Changing an antibody Fv against a YcaO domain-containing protein

The target is a YcaO domain-containing protein from Chromatiaceae: MTSELLLHFEESLDAETREDLIARLADQLGVSAETHQSEKPHLMFLPTDPERSPPHRVLAAVREQGYHVRIVDL

The starting Fv, numbered sequentially along each chain: VH: QVQLVQSGAEVKKPGASVKVSCKAFGYDDGYHGIHWVRQAPGQGLEWVGWIVIIIDMTNYAQKFQGRVTMTRDTSISTAYMELSRLRSDDTAVYYCARKLNVLTGLDIWGQGTMVTVSS VL: DIQMTQSPSSVSASVGDRVTIACRASESIESKLNWYQQRPGKAPQLLIYAASTLQSGVPSRFSGSGSGTDFTLTINSLQPEDFATYYCQQDHSYVFTFGGGTKLEIK

The two are predicted to dock like this:
Amino acid sequence: MTSELLLHFEESLDAETREDLIARLADQLGVSAETHQSEKPHLMFLPTDPERSPPHRVLAAVREQGYHVRIVDL
Amino acid sequence: QVQLVQSGAEVKKPGASVKVSCKAFGYDDGYHGIHWVRQAPGQGLEWVGWIVIIIDMTNYAQKFQGRVTMTRDTSISTAYMELSRLRSDDTAVYYCARKLNVLTGLDIWGQGTMVTVSS
Amino acid sequence: DIQMTQSPSSVSASVGDRVTIACRASESIESKLNWYQQRPGKAPQLLIYAASTLQSGVPSRFSGSGSGTDFTLTINSLQPEDFATYYCQQDHSYVFTFGGGTKLEIK
Repeated sequence: MTSELLLHFEESLDAETREDLIARLADQLGVSAETHQSEKPHLMFLPTDPERSPPHRVLAAVREQGYHVRIVDL
Repeated sequence: QVQLVQSGAEVKKPGASVKVSCKAFGYDDGYHGIHWVRQAPGQGLEWVGWIVIIIDMTNYAQKFQGRVTMTRDTSISTAYMELSRLRSDDTAVYYCARKLNVLTGLDIWGQGTMVTVSS
Repeated sequence: DIQMTQSPSSVSASVGDRVTIACRASESIESKLNWYQQRPGKAPQLLIYAASTLQSGVPSRFSGSGSGTDFTLTINSLQPEDFATYYCQQDHSYVFTFGGGTKLEIK
């Protein structure tokens, strides 16, 4: 894993919800679910791969799960 | 069209503090890092740190740890950089900058703020 | 922190020349390398991001290449307006770092 996106959710994510979402996104996007995570309930780091999981695909996948999410552009 | 507009030039004495502002105009949702980059006269660019306004998250270059504080006022779309215990070698133009999106580099820059530290 | 070493520190060249500027990272930054042009008295302007992608509005005579630790910026037909200082910068880590700059002087 070479890159990460930082995502901000309007929704509060508990640890179980975060882990379930990461697992579903990894399966959907074909990327590893291994990543470090913020303890803050509105933040999530998600691994990204320019070819398999570009930012727009990540956002679409998260939004399809019903979340209001934005990328934090650093 | 996003613009960053910085506060005016400052003249300070050694030991003082300076606080520079960076106000965002145009399309701005606050979900981006506002970077601070300085340039001493005749010298190169030096990254100072960034702040993400909405989530109040900061990161500072090691050289500035303990002397720099970045803050924000989300109600006026403004980021601040405060540098304390000023020395003459802090004389520089201080820029704020941000990315348009996560895929680019720093493509939006403020006009720069000259900070002069002299006895 | 990832250190960025730029060479040469300055170069003199003639209009029409091909100029190459090098940038080396102290560890792999993949392709997370940006190039900036700074004209005297002006803020830096982004030229290239992701090692090789030209920013909108940048002339095609500019190109970037490299990955990992070794990167180059090439200007393929130097124009008078290309007199400026060029900086590389990595954004692979959350601690951004710039190269020391290369001043390009037109003979």

Nothing here is measured; the structures and the effects on binding are all computer predictions.

Q: For predicted binding to the target, is heavy Trp50Met, in CDR-H2, an upgrade or a downgrade from the starting Fv?

A: Neither; a sideways move. Heavy Trp50 rests against target Leu74, and methionine does the same, which suggests that this hydrophobic contact does not require an aromatic ring. The starting Fv remains the parent sequence, the best design so far and the basis of the next trial.

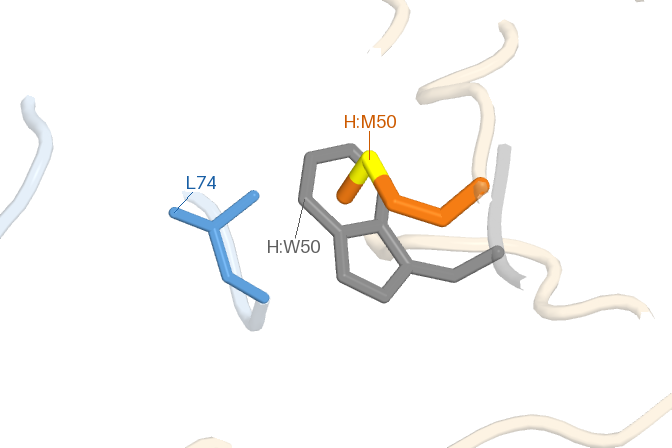
Heavy Trp50Met beside target Leu74, with the old side chain gray, the new one orange and the target blue. Here and below, any dashes link polar atoms that lie close in one sampled model; the text follows the consensus of the predictions, so the two can differ.

Q: True or false: heavy Gly33Asn + heavy Lys99Trp, in CDR-H1 and CDR-H3, would outperform the parent sequence in binding the target.

A: False, it is predicted to underperform. In the parent sequence, heavy Gly33 makes a backbone-to-backbone hydrogen bond with target Asp73, while heavy Lys99 lies against target Leu74 and hydrogen-bonds to its backbone. The variant cannot be placed reliably on the target. Added bulk may obstruct this close approach, but the trial does not separate the changes, and both are dropped.

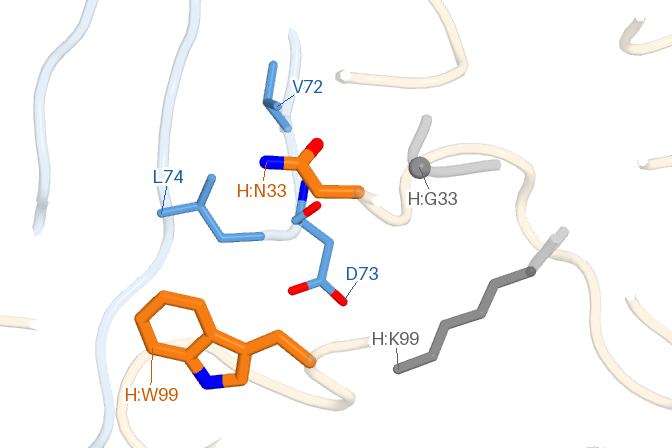
Heavy Gly33Asn + heavy Lys99Trp, with target Val72, Asp73 and Leu74.

Q: Following heavy Asn101Glu, in CDR-H3, how does the binder compare with the parent sequence?

A: It is predicted to bind comparably. Either residue only grazes target Asp73, but the binder shifts position. Light Lys32 gains a salt bridge with target Glu4, and heavy Lys99 meets target Asp73. Against that, light Glu30 nears the like charge of target Glu4, heavy Val52 leaves target Val72, and light Tyr94 leaves target Leu74. These effects may cancel, and the change is not kept.

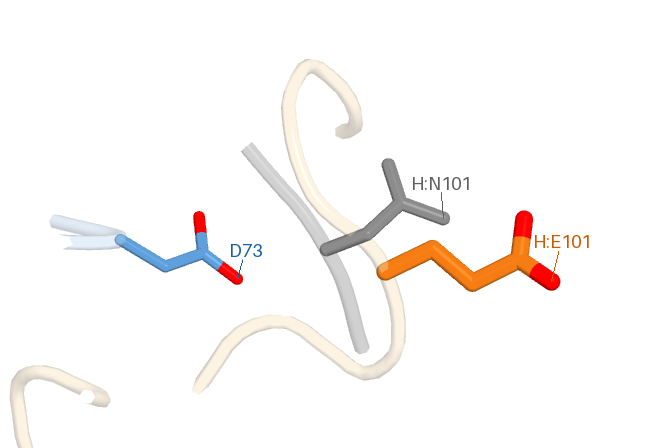
Heavy Asn101Glu near target Asp73, with the old binder laid onto the new pose.

Q: Is light Val95Ser, in CDR-L3, expected to keep, gain or lose binding?

A: It is expected to keep it. Neither valine nor serine makes a lasting contact with the target, which may be why a small polar side chain serves as well as a hydrophobic one. The parent sequence stands.

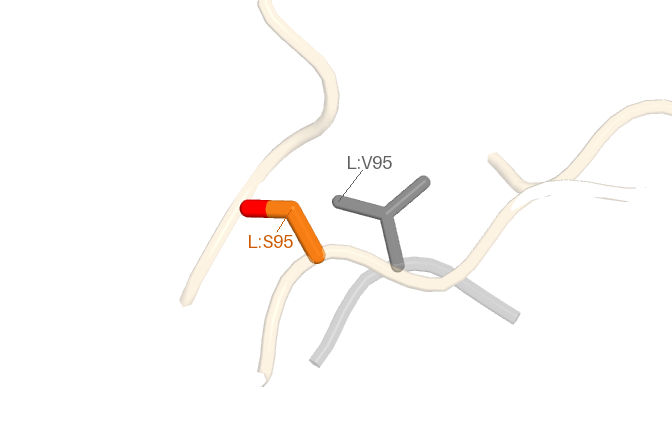
Light Val95Ser, with no target residue near enough to draw.

Q: Up, down, or flat: predicted binding after light Glu30Ser, in CDR-L1?

A: Flat. The glutamate only brushes target Thr2, while the smaller, uncharged serine settles against target Met1. That contact apparently adds little, and light Glu30 stays.

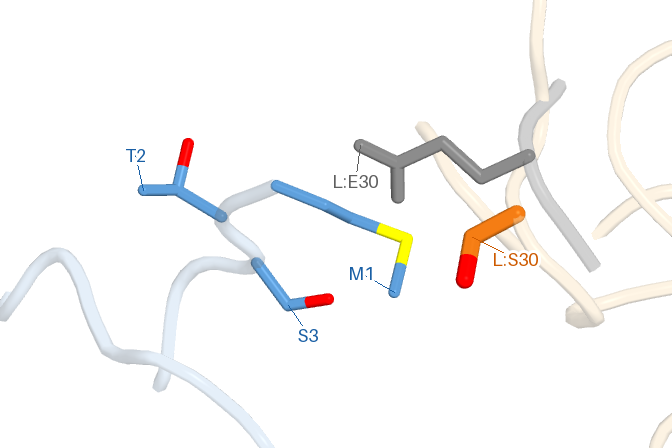
Light Glu30Ser, with target Met1, Thr2 and Ser3.

Q: Does heavy His35Arg + heavy Ile55Thr, in CDR-H1 and CDR-H2, lose affinity for the target?

A: Yes, a loss is predicted. Heavy His35 has only a glancing contact with target Leu74, whereas heavy Ile55 sits against target His8 and Leu43. The variant has no dependable bound structure. Arginine may crowd the site, or threonine may offer too little hydrophobic surface; the trial cannot say which. Neither is carried forward.

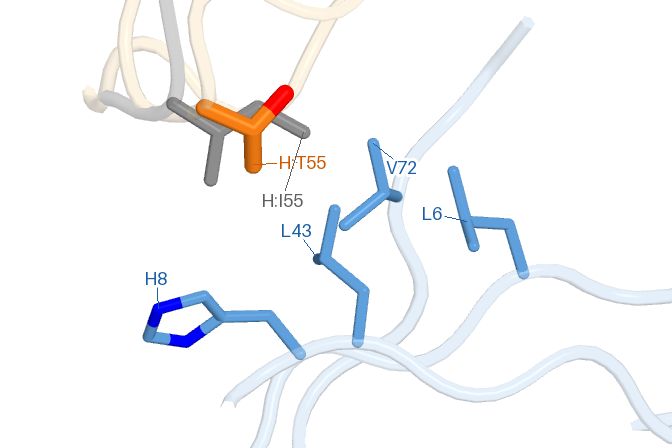
Heavy Ile55Thr, with target Leu6, His8, Leu43 and Val72.

Q: For predicted binding, is light Phe96Tyr, in CDR-L3, an upgrade or a downgrade?

A: Neither; the two come out about level. Phenylalanine scarcely reaches target Leu74, and tyrosine adds a hydrogen bond to that residue's backbone. Polar groups give up bonds to water when they pair, which may explain why the new bond brings no clear benefit. The parent sequence is unchanged.

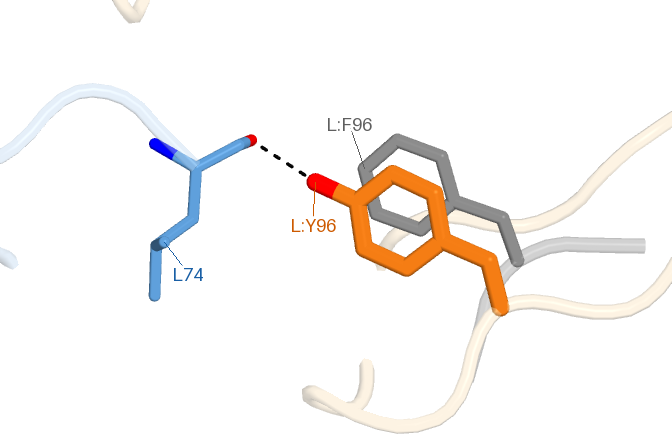
Light Phe96Tyr beside target Leu74.

Q: True or false: light Tyr94Ser, in CDR-L3, would outperform the parent sequence in binding the target.

A: False, the two are predicted to tie. Tyrosine lies against target Phe45 and Leu74, while serine instead hydrogen-bonds to target Glu4. Heavy Met57 also comes into contact with target Phe45, so the new interactions may make up for the missing ring. Light Tyr94 is retained.

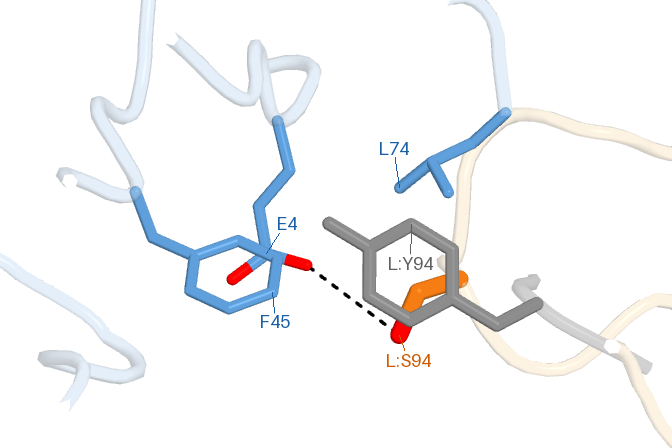
Light Tyr94Ser, with target Glu4, Phe45 and Leu74.

Q: Following heavy Lys99Phe, in CDR-H3, how does the binder compare with the parent sequence?

A: It is predicted to bind worse. Lysine both touches target Leu74 and hydrogen-bonds to its backbone, and with phenylalanine no trustworthy complex emerges. Leu74 ends the target sequence shown, so a flexible, positively charged donor plausibly suits it better than a ring with no donor. The change is discarded.

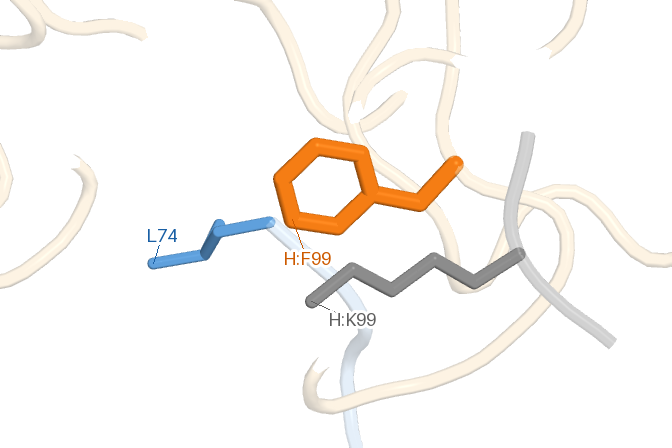
Heavy Lys99Phe beside target Leu74.

Q: Is heavy His32Lys + heavy Val52Trp, in CDR-H1 and CDR-H2, expected to keep, gain or lose binding?

A: It is expected to lose binding. Beforehand, heavy His32 skims target Asp73 and heavy Val52 nestles against target Val72; afterwards, the binder's placement is uncertain. Tryptophan may be too large for the space valine fills, though the lysine could also be responsible. Both changes are left behind.

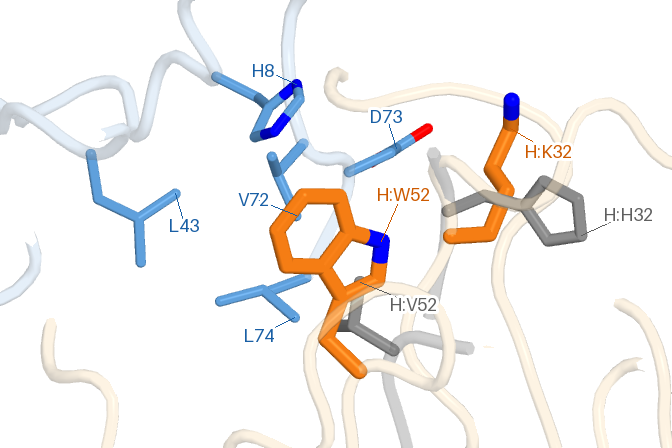
Heavy His32Lys + heavy Val52Trp, with target His8, Leu43, Val72, Asp73 and Leu74.

Q: Up, down, or flat: predicted binding after heavy Gly33Tyr, in CDR-H1?

A: Down. Glycine pairs its backbone with that of target Asp73, and the tyrosine variant finds no convincing position on the target. This trial isolates heavy position 33, and it suggests that having no side chain is what lets the backbones meet. Glycine stays.

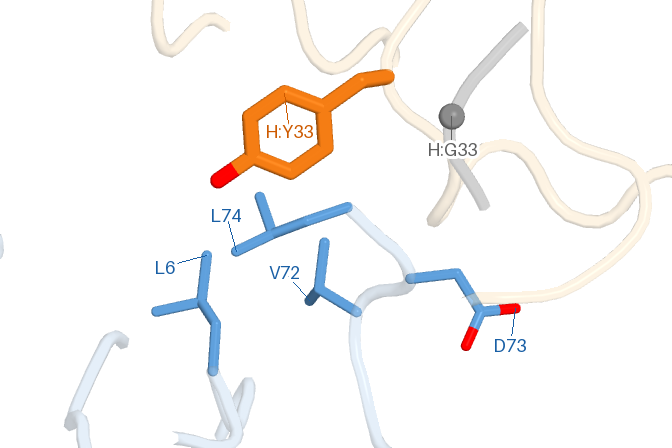
Heavy Gly33Tyr, with target Leu6, Val72, Asp73 and Leu74.

Q: Does light His92Phe, in CDR-L3, lose affinity for the target?

A: No, it is predicted to gain affinity. Histidine has no consistent target contact, whereas phenylalanine lies against target Met1 and Thr2. The more hydrophobic ring probably suits the methionine side chain and the threonine methyl group. This variant becomes the parent sequence.

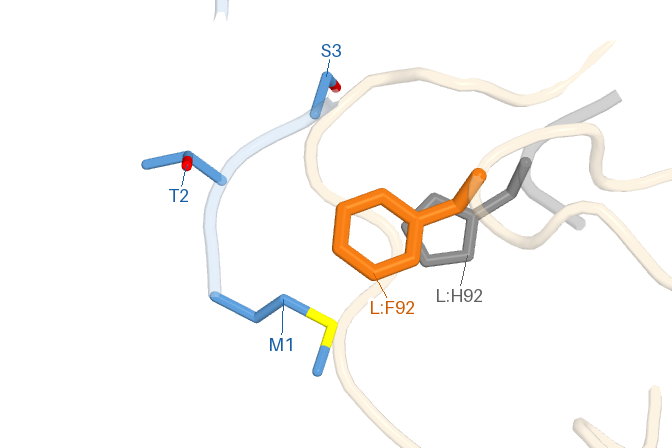
Light His92Phe, with target Met1, Thr2 and Ser3.

Q: For predicted binding, is heavy Asn101Pro, in CDR-H3, an upgrade or a downgrade?

A: A downgrade. Proline, like asparagine, hardly meets target Asp73, but its neighbours heavy Val102 and Leu103 lose contact with target Pro55. Heavy Met57 also parts from target Leu6, although heavy Lys99 gains contact with target Asp73. Proline's restricted backbone may bend the loop unfavorably, and the change is dropped.

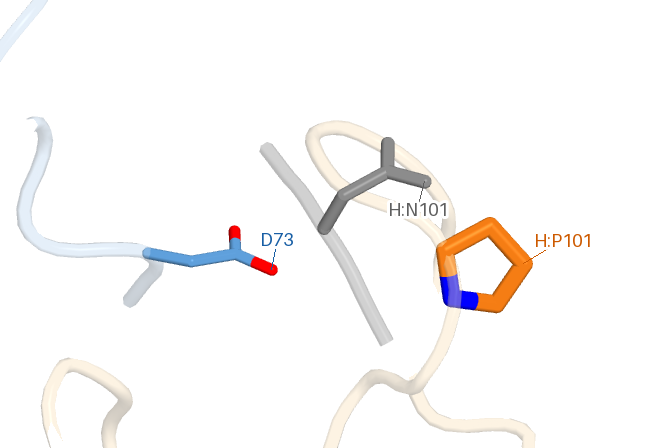
Heavy Asn101Pro near target Asp73.

Q: True or false: light Phe92Arg, in CDR-L3, would outperform the parent sequence in binding the target.

A: False, it is predicted to underperform. Arginine gives up the contacts with target Met1 and Thr2 and only brushes target His36. Since histidine and arginine both trail phenylalanine, this patch appears to prefer a nonpolar partner. Light Phe92 is kept.

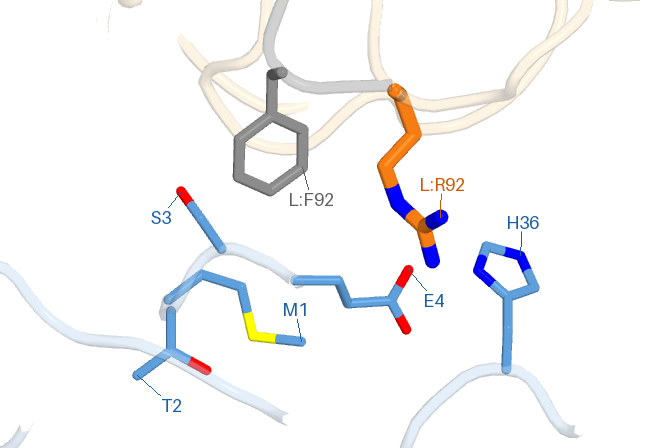
Light Phe92Arg, with target Met1, Thr2, Ser3, Glu4 and His36.

Q: Following heavy Asp56Pro, in CDR-H2, how does the binder compare with the parent sequence?

A: It is predicted to bind far better. The aspartate's backbone hydrogen-bonds to target Lys40, which proline only grazes, so the residue's own contacts do not explain the gain. Nearby, however, heavy Ile54 now meets target His8, and heavy Ile55 reaches target Lys40 and His42; elsewhere, light Tyr94 lets go of target Leu74. Proline may hold the loop in a shape that presents its neighbours well. It joins light Phe92 in the parent sequence.

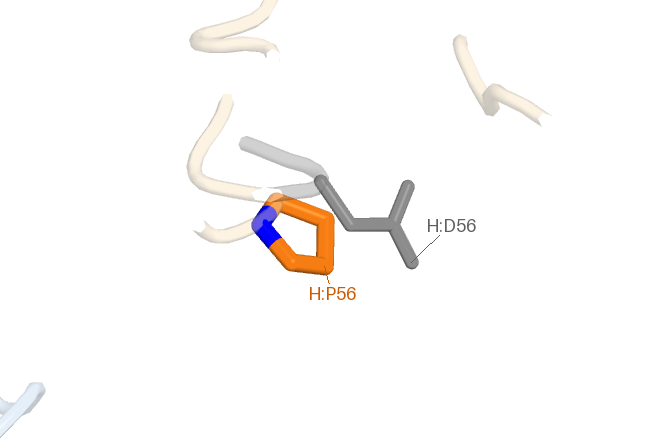
Heavy Asp56Pro, with no target residue near enough to draw.

Q: Is heavy Asn101Thr, in CDR-H3, expected to keep, gain or lose binding?

A: It is expected to lose binding by a wide margin. Contact with target Asp73 stays marginal, but heavy Ile54 separates from target His8, and heavy Ile55 from target Lys40 and His42. Light Glu30 gains a hydrogen bond to target Ser3. The effect seems indirect: branched threonine, like proline, may restrict a loop shape that asparagine and glutamate allow, though these trials have different parent sequences. Heavy Asn101 stays.

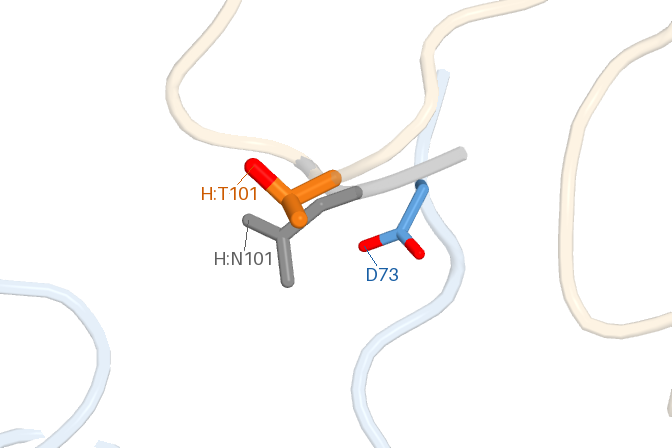
Heavy Asn101Thr near target Asp73.

Q: Up, down, or flat: predicted binding after heavy Ile55Glu + light Tyr94Arg, in CDR-H2 and CDR-L3?

A: Up. Heavy Glu55 keeps isoleucine's contacts with target Lys40, His42 and Leu43, loses target His8, and adds a hydrogen bond to the backbone of target His42. In this parent sequence, light Tyr94 touches and hydrogen-bonds to target His36. Arginine bonds to that residue's backbone, lies against target Phe45 and forms a salt bridge with target Glu4.

Elsewhere, heavy Trp50 meets target Phe45 and heavy Met57 meets target Ser38, while heavy Val52 leaves target Val72. Both new side chains pair a nonpolar stem with a charged tip, which may suit this mixed surface, but neither can be credited alone. Both are carried forward.

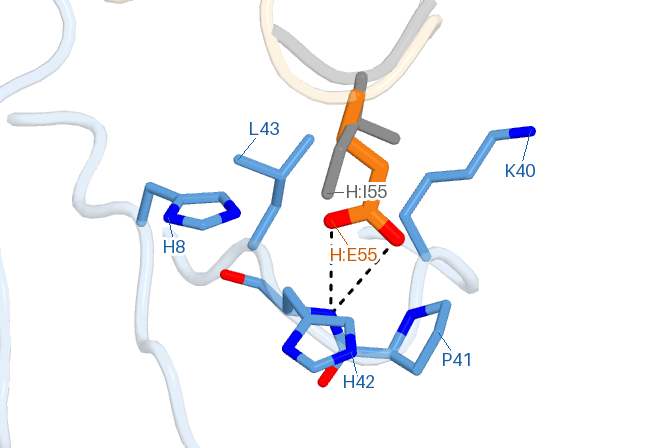
Heavy Ile55Glu, with target His8, Lys40, Pro41, His42 and Leu43.

The best design overall carries heavy Ile55Glu + heavy Asp56Pro + light His92Phe + light Tyr94Arg. It is predicted to bind far better than the starting Fv, and its interface is modelled with confidence.

Its sequence: VH: QVQLVQSGAEVKKPGASVKVSCKAFGYDDGYHGIHWVRQAPGQGLEWVGWIVIIEPMTNYAQKFQGRVTMTRDTSISTAYMELSRLRSDDTAVYYCARKLNVLTGLDIWGQGTMVTVSS VL: DIQMTQSPSSVSASVGDRVTIACRASESIESKLNWYQQRPGKAPQLLIYAASTLQSGVPSRFSGSGSGTDFTLTINSLQPEDFATYYCQQDFSRVFTFGGGTKLEIK

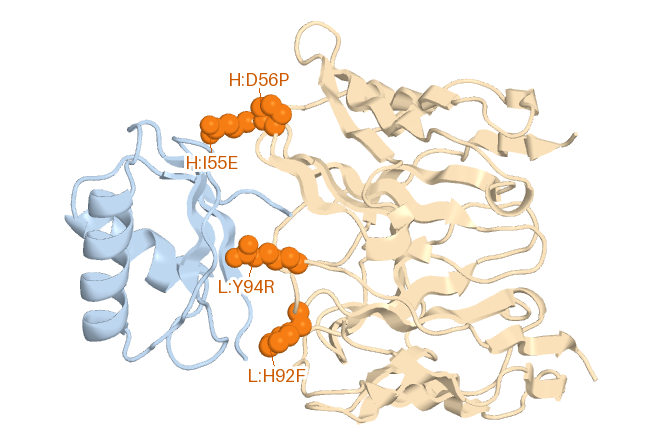
The whole final complex, with the target pale blue, the binder pale orange and the side chains that differ from the start as orange spheres.

The predictions favor a binder that closely holds the end of the target chain. Heavy Tyr31, Gly33 and Val102 hydrogen-bond through their backbones to target Asp73, heavy Lys99 bonds to the backbone of target Leu74, and acidic heavy Asp29 pairs with target Arg70. This region appears to want glycine at heavy 33, a flexible donor such as lysine at heavy 99, and a hydrophobic side chain, tryptophan or methionine, at heavy 50.

Around that core, they favor proline at heavy 56, a nonpolar ring at light 92 against the target's first residues, and glutamate at heavy 55 together with arginine at light 94, facing target His42 and Glu4 respectively. The substitutions tried at light 30, 95 and 96 make little difference. The changes to avoid are aromatic rings at heavy 33 or 99, proline or threonine at heavy 101, and arginine at light 92. Heavy His35Arg + Ile55Thr and heavy His32Lys + Val52Trp are also disfavored, though they are tested only as pairs.